Designing a minibinder against a Paenibacillus acyl carrier protein

The site on this acyl carrier protein from Paenibacillus cellulosilyticus mixes exposed hydrophobic side chains with acidic ones. A binder has to cover the nonpolar surface while leaving the nearby carboxylates either in water or paired with polar partners. All structures and outcomes here are computed rather than measured, with effects on binding read from the predicted interfaces.

Target sequence: MRLDQRYKQVLDKYVKVSKVEITGSESFQDLGIDSMSSINLLVELEELLGVEVAPELLTEDTFSSVGKLWDVFAGLLQQRSLNV

Starting binder, 93 residues: MNKKKKKKLSKKQRERLFRKANKVYDLVKNEAGIEVEDVEFNPDVSFDEIIEVFKELKEKVKKSKKNSSSDGFLTELIEGLIEKLEEQLKEEQ

Here is the predicted structure of the unmutated complex.
Amino acid sequence: MRLDQRYKQVLDKYVKVSKVEITGSESFQDLGIDSMSSINLLVELEELLGVEVAPELLTEDTFSSVGKLWDVFAGLLQQRSLNV
Amino acid sequence: MNKKKKKKLSKKQRERLFRKANKVYDLVKNEAGIEVEDVEFNPDVSFDEIIEVFKELKEKVKKSKKNSSSDGFLTELIEGLIEKLEEQLKEEQ
Repeated sequence: MRLDQRYKQVLDKYVKVSKVEITGSESFQDLGIDSMSSINLLVELEELLGVEVAPELLTEDTFSSVGKLWDVFAGLLQQRSLNV
Repeated sequence: MNKKKKKKLSKKQRERLFRKANKVYDLVKNEAGIEVEDVEFNPDVSFDEIIEVFKELKEKVKKSKKNSSSDGFLTELIEGLIEKLEEQLKEEQ
């Protein structure tokens, strides 16, 4: 699957529904994660991965799906790995 | 033991709360299309002060609404944060 294992571990703490496989296309509402819980998830993921989401990336689109949030973090990790 | 014991946040928990407040503020600022001041919350800012900022923000979001589908999302975030801060403030009194 395309879902990062670190993201999955954090995400599993917040999921309120029985779902066998999370693919990334789900909304947080589909998983029973309210808007404030999604902020908690973001902050926890920032701490785990050692990155910080820039203010301009904090949009409703970023929180529109599990995959959208991860795309932001994946981009940050890519930038960090390219920085020499 | 009696009911007089008050729960206080650890330094790390307090710092995390302020980070969440900053995230919510930035998100609302980006999405609501309203004129608001640049604000940064840090551990030295009182919960009373933060609560007042978010109460004002909530009113601005409600008054500026043009039947946007994001109204519920933003209001829910603000209310959730206010509720948490008010609960914490009450515990620390």

The binder's helix 1 lies across target I39, L42, V43 and L58, with its basic side chains reaching target E46 and E47. Its helix 3 covers target S35 and M36. Each trial alters the current lead, initially the starting binder, and is compared with it. Changes always refer to binder residues.

Trial 1. K23H/L81F gives a far poorer predicted binder and is dropped. In helix 1, K23 lies against target L42, V43 and L58 and forms a salt bridge with E46, whereas H23 meets target E52 and P55 in a shifted pose. Binder R19 also trades target E46 for E52. In helix 3, position 81 moves from target M36 to I39. Losing the charge pairing at E46 may be the cost, but neither change is isolated.

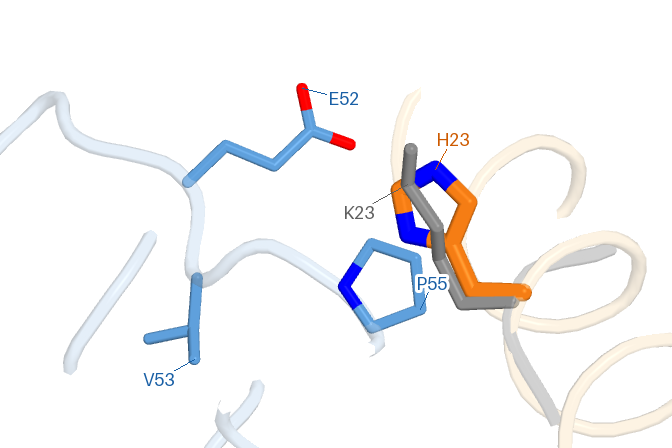
K23H near target E52, V53 and P55 (blue), with the old binder laid onto the new pose, the old side chain gray and the new one orange. Throughout, dashed lines are the polar contacts of just the one model drawn; only those that persist from model to model count as bonds in the text.

Trial 2. V24A/E31M is a better predicted binder and becomes the current lead. The smaller A24 nearly lets go of target I39, which binder K23 now reaches. At position 31, also in helix 1, methionine stays against target E60 but gives up glutamate's hydrogen bond to that residue's backbone and its contact with T59. Removing a negative charge beside E60 plausibly helps, though repacking around I39 could also contribute.

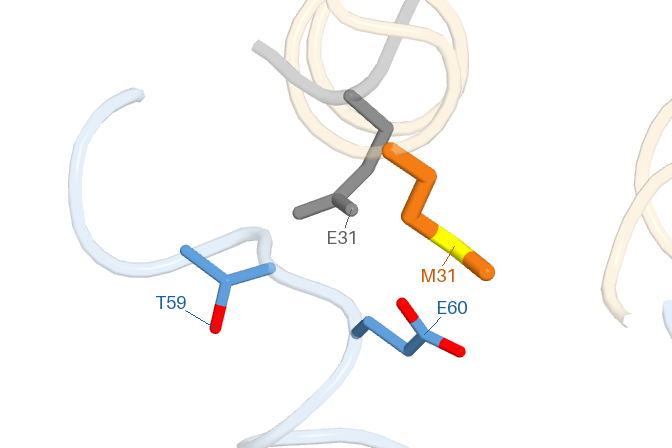
E31M beside target T59 and E60.

Trial 3. K23R/S70R leaves predicted binding about the same, and the current lead stays. R23 keeps the salt bridge to target E46 and the packing against L42 and L58, but loses lysine's contacts with I39, E52 and the V53 backbone. In helix 3, R70 forms a salt bridge with target E60, which serine only grazed. The effects may cancel, or both may be small.

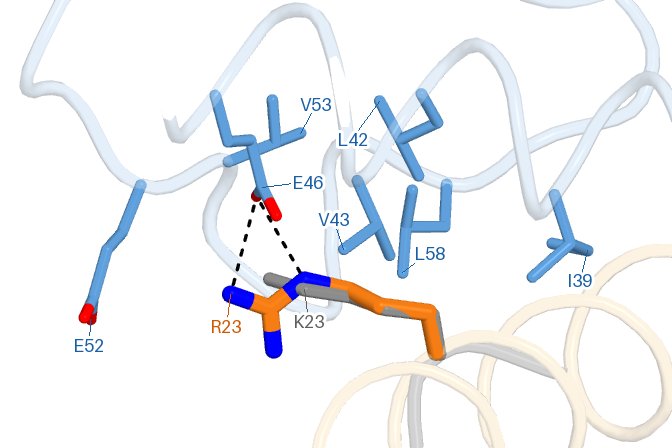
K23R among target I39, L42, E46, E52, V53 and L58.

Trial 4. With K20R/K23F, the design is a far poorer predicted binder and is set aside. R20 retains the hydrogen bond to target N40 but no longer rests on I39 and V43. F23 finds nonpolar partners in target I39, L42, P55 and L58, yet cannot replace lysine's bonds to E46, E52 and the V53 backbone. Hydrophobic contact alone may be insufficient at position 23, although the lost packing at 20 could share the blame.

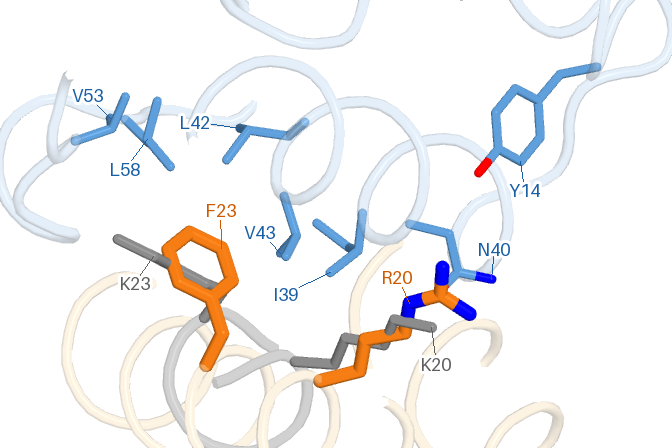
K20R and K23F with target I39, N40, L42, V43 and L58.

Trial 5. K23R/L27F yields a poorer predicted binder and is not kept. R23 sheds the same contacts as in trial 3. Binder L27 sits among target L58, T59 and F63, while phenylalanine keeps F63 but leaves the others for I39, which binder K20 releases. Since K23R was tolerated alongside S70R, the ring at 27 is the likelier cause.

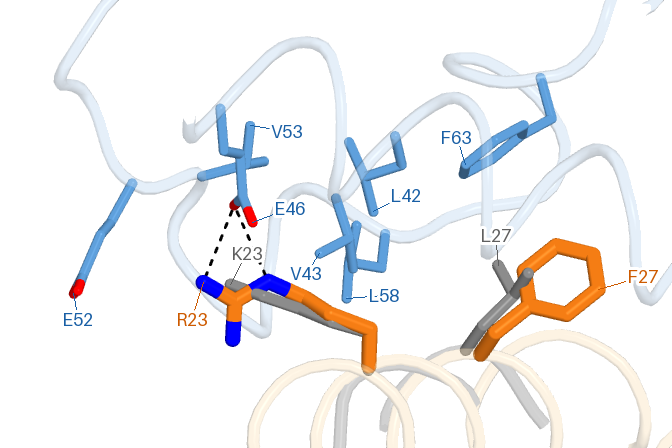
K23R and L27F with target L42, E46, L58 and F63.

Trial 6. D26S/F73Y is a comparable predicted binder, so the current lead stands. In helix 1, S26 keeps aspartate's contact with target P55 and adds L58. In helix 3, Y73 holds target S35 as phenylalanine did and gains a hydrogen bond to S38. Such a bond may earn little if it merely replaces one to water.

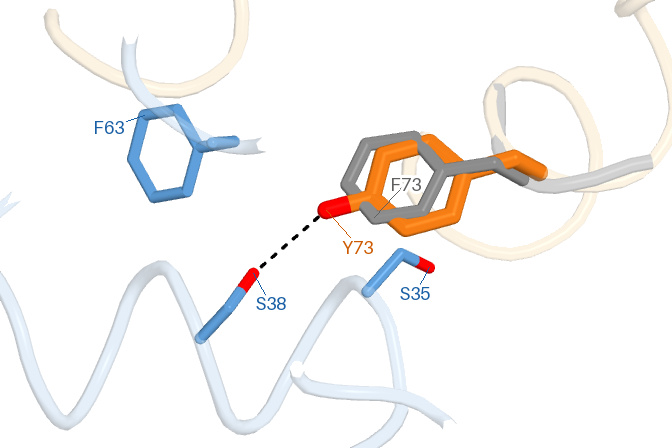
F73Y near target S35, S38 and F63.

Trial 7. K23H/S68P makes a better predicted binder, and both changes are carried forward. H23 nestles against target L42, E46 and L58 and hydrogen-bonds to E46, in place of lysine's salt bridges to E46 and E52. Position 68 has no lasting target contact as either residue, but neighbouring binder N67 gains a hydrogen bond to target E60, perhaps because proline stiffens the start of helix 3. Binder R19 gains target V43 and loses its salt bridge to E47. Either change could be responsible. Histidine sits differently here than in trial 1, so its fit appears to depend on the surrounding sequence.

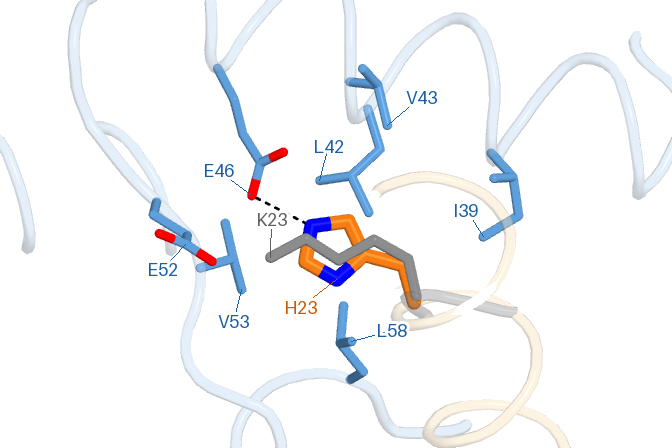
K23H among target I39, L42, V43, E46, E52 and L58.

Trial 8. After F73W/G80S, predicted binding is essentially unchanged, and neither change is kept. W73 preserves the packing and backbone hydrogen bond with target S35, its larger ring finding no new partner. Further along helix 3, S80 rests on target M36, which glycine hardly reached, to no evident benefit.

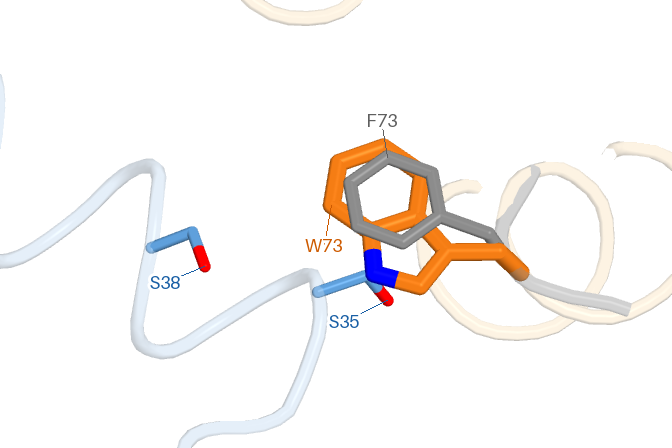
F73W beside target S35 and S38.

Trial 9. D48A/L81F is neither a better nor a poorer predicted binder, and the current lead remains. Position 48, in helix 2, has no consistent target contact before or after. F81 keeps leucine's contact with target M36 and extends to I39. Binder H23 and F81 coexist here without penalty, which suggests that the loss in trial 1 depended on the starting background and the shifted pose.

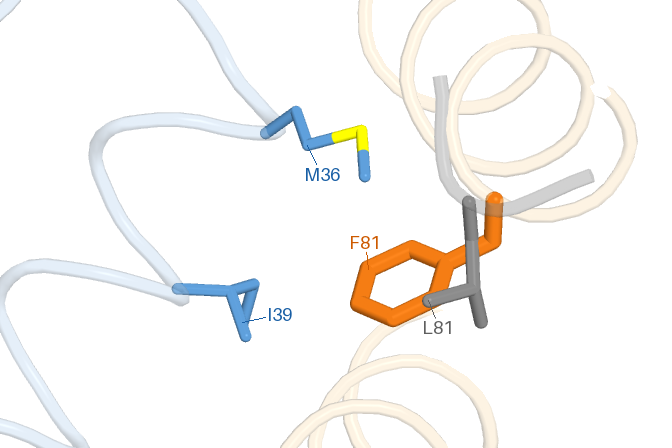
L81F with target M36 and I39.

Trial 10. D26I/K84I gives a similar predicted binder and is not adopted. I26 spans target P55 and L58, where aspartate touched only P55, but binder L27 loses L58. I84 makes a new contact with target M36, as does binder K20. The extra nonpolar surface seems partly to redistribute packing between neighbours.

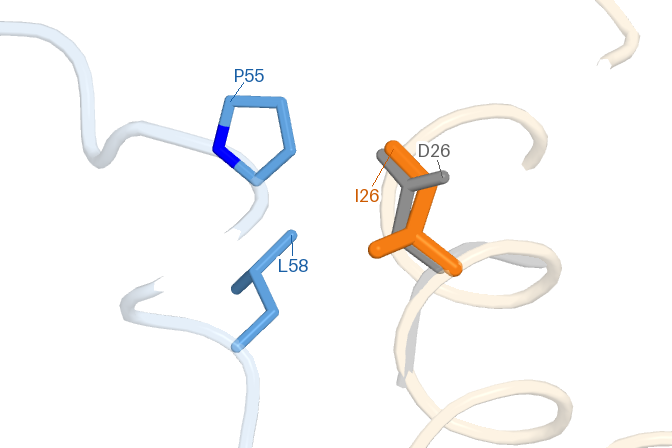
D26I next to target P55 and L58.

Trial 11. With F73W/L81F, predicted binding holds level and the current lead is retained. W73 engages target S35 as before, F81 adds target I39 to M36, and binder R16 slips off target V43. Helix 3 apparently has room for both larger side chains but gains little from them.

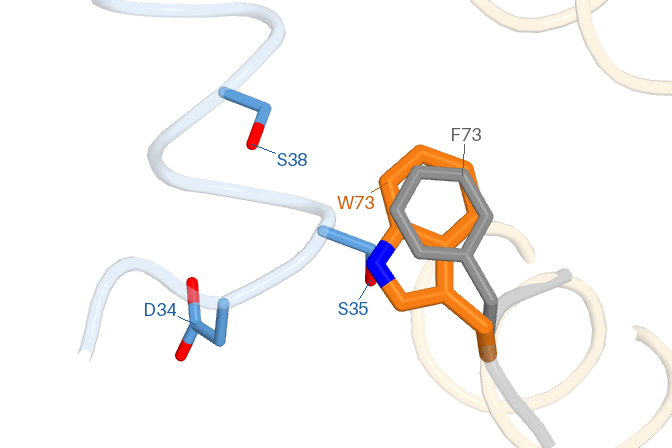
F73W near target D34, S35 and S38.

Trial 12. D26I/V53I makes no clear difference to predicted binding and is left out. Binder position 53, in helix 2, forms no stable target contact as valine or isoleucine. I26 again picks up target L58 as binder L27 loses it, and binder R19 leaves target V43. As in trial 10, this looks like an exchange of packing with no net gain.

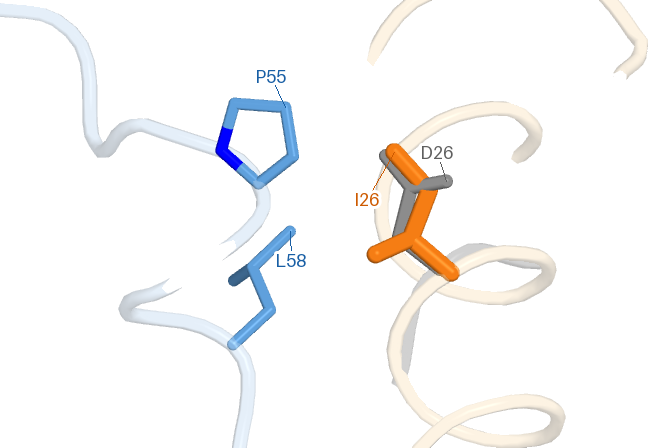
D26I with target P55 and L58.

Trial 13. S69K/F73W is about as good a predicted binder as the current lead, which stays. K69 forms a salt bridge with target E60 where serine had no regular partner, and W73 repeats phenylalanine's contacts with target S35. Together with trial 3, this suggests that pairing E60 with a cation from helix 3 is worth little, as is common for solvent-exposed salt bridges.

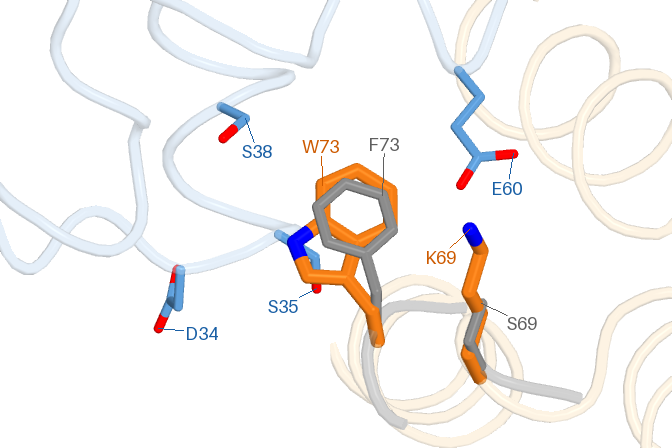
S69K and F73W with target D34, S35, S38 and E60.

Trial 14. R19L/N30D produces a poorer predicted binder and is discarded. L19 still leans on target V43 but cannot keep arginine's salt bridge to E46. Binder N30 hydrogen-bonds to the backbone of target P55 and L58. Aspartate, which lacks the amide donor, instead touches target T59 and bonds to the E60 backbone. Binder D26 also takes over target L58 from L27. Both changes remove polar anchors and make helix 1 less positive against an acidic surface, so either could explain the loss.

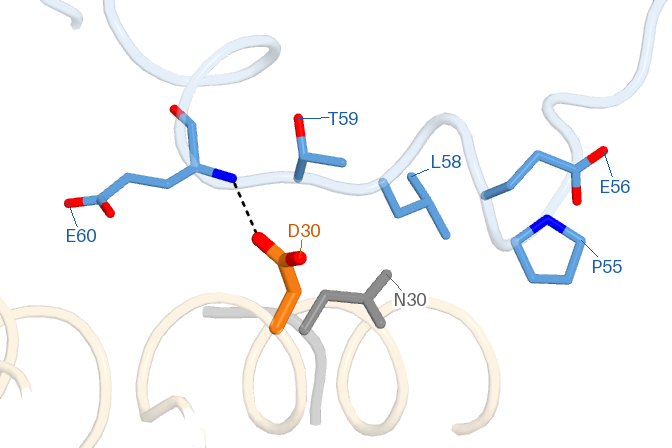
N30D among target P55, E56, L58, T59 and E60.

Trial 15. D26E/L81M leaves predicted binding much as it was and is not carried forward. E26 touches target P55 just as aspartate did, and M81 takes leucine's place against target M36. Both changes conserve the chemistry and the partners, consistent with the outcome.

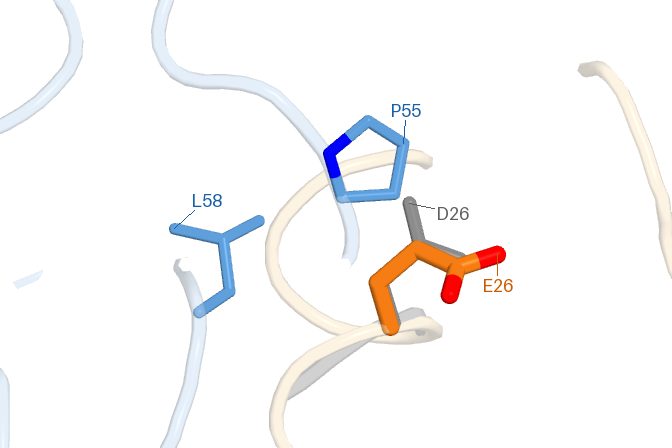
D26E beside target P55 and L58.

Trial 16. L27G/N67H is a poorer predicted binder, so the current lead stands. Glycine vacates leucine's place among target L58, T59 and F63 and only brushes L58, although binder M31 now reaches T59 and F63. In the loop, H67 loses asparagine's hydrogen bond to target E60. The lost packing, the lost bond and glycine's low helix propensity are all plausible causes.

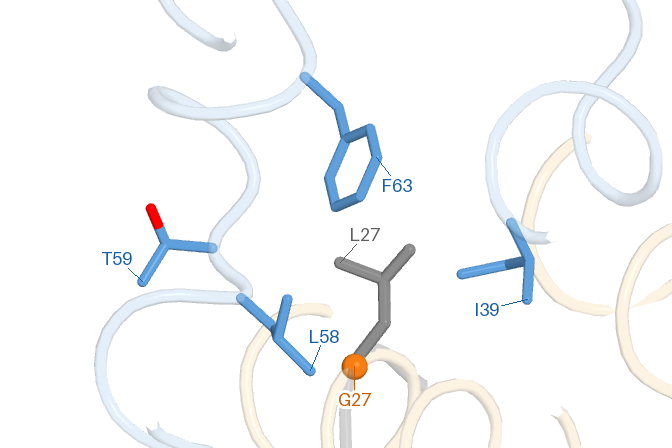
L27G with target I39, L58, T59 and F63.

Trial 17. With L27Y/M31R, the design is a far poorer predicted binder and is dropped. Y27 touches target L58, T59 and F63 as leucine did. R31 stays against target E60 and adds a salt bridge to it, while binder N67 loses its hydrogen bond there. These contacts do not explain so large a loss. Tyrosine's bulk and hydroxyl may suit the patch badly, or arginine may displace a more useful interaction.

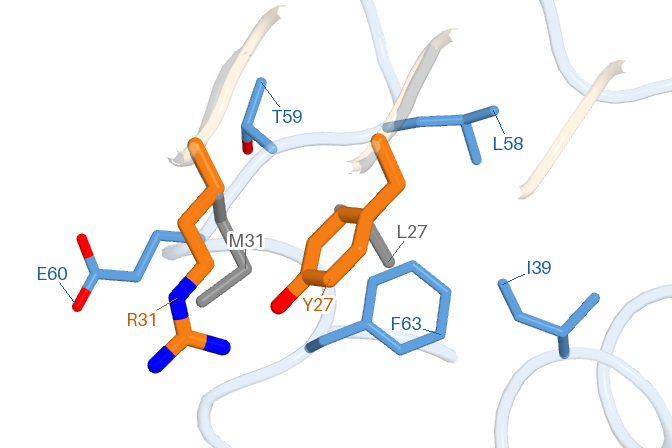
L27Y and M31R near target I39, L58, T59, E60 and F63.

Trial 18. D26S/L81F gives a roughly equivalent predicted binder and is not kept. S26 maintains the contact with target P55. F81 covers target I39 as well as M36, and binder H23 also reaches I39. As in trials 9 and 11, more packing on I39 brings no apparent advantage.

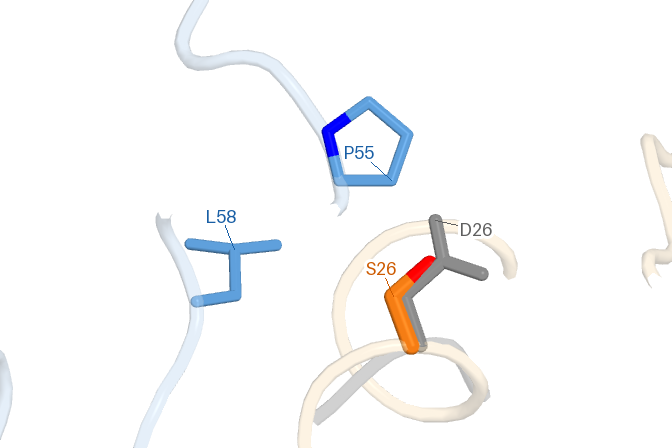
D26S next to target P55 and L58.

The best design overall comes from trial 7 and carries K23H/V24A/E31M/S68P. It is a far better predicted binder than the starting design, and its interface is modelled with confidence.

Final binder: MNKKKKKKLSKKQRERLFRKANHAYDLVKNMAGIEVEDVEFNPDVSFDEIIEVFKELKEKVKKSKKNPSSDGFLTELIEGLIEKLEEQLKEEQ

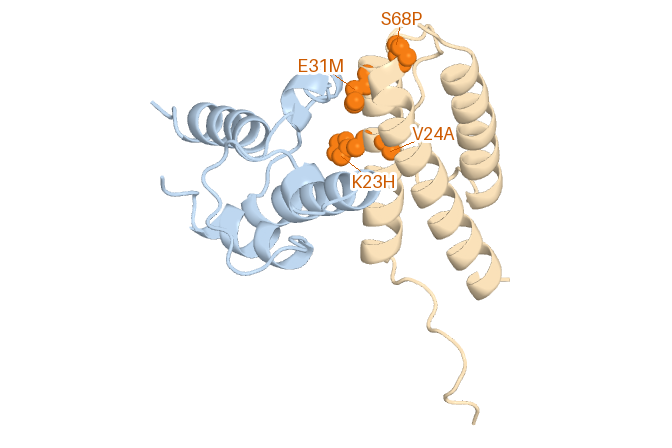
The final complex, with the target pale blue, the binder pale orange and the side chains changed by K23H/V24A/E31M/S68P as orange spheres.

For this target, the predictions favor a helix 1 that combines packing with specific polar bonds. Binder R16 and R19 pair with target E47 and E46 while lying on V43, and binder K20 covers target I39 and V43 while bonding to N40. Position 23 appears to need a side chain that both packs against target L42 and L58 and bonds to E46, as lysine, arginine and suitably placed histidine do. Leucine is favored at 27, against target L58, T59 and F63, and an amide at 30 for the target backbone. Small A24 with uncharged M31, and H23 with P68, are supported as pairs.

Outside helix 1, binder N67 bonds to target E60, and binder F73, E76, L77 and L81 cover the patch around target S35 and M36. The predictions accept other aromatics at 73, other large nonpolar residues at 81 in the final background, and varied side chains at 26, without rewarding them. Although each was tested alongside another change, they favor avoiding glycine or an aromatic ring at 27, an acid at 30, a charge of either sign at 31, and nonpolar replacements at 19 or 23 that give up the bond to target E46.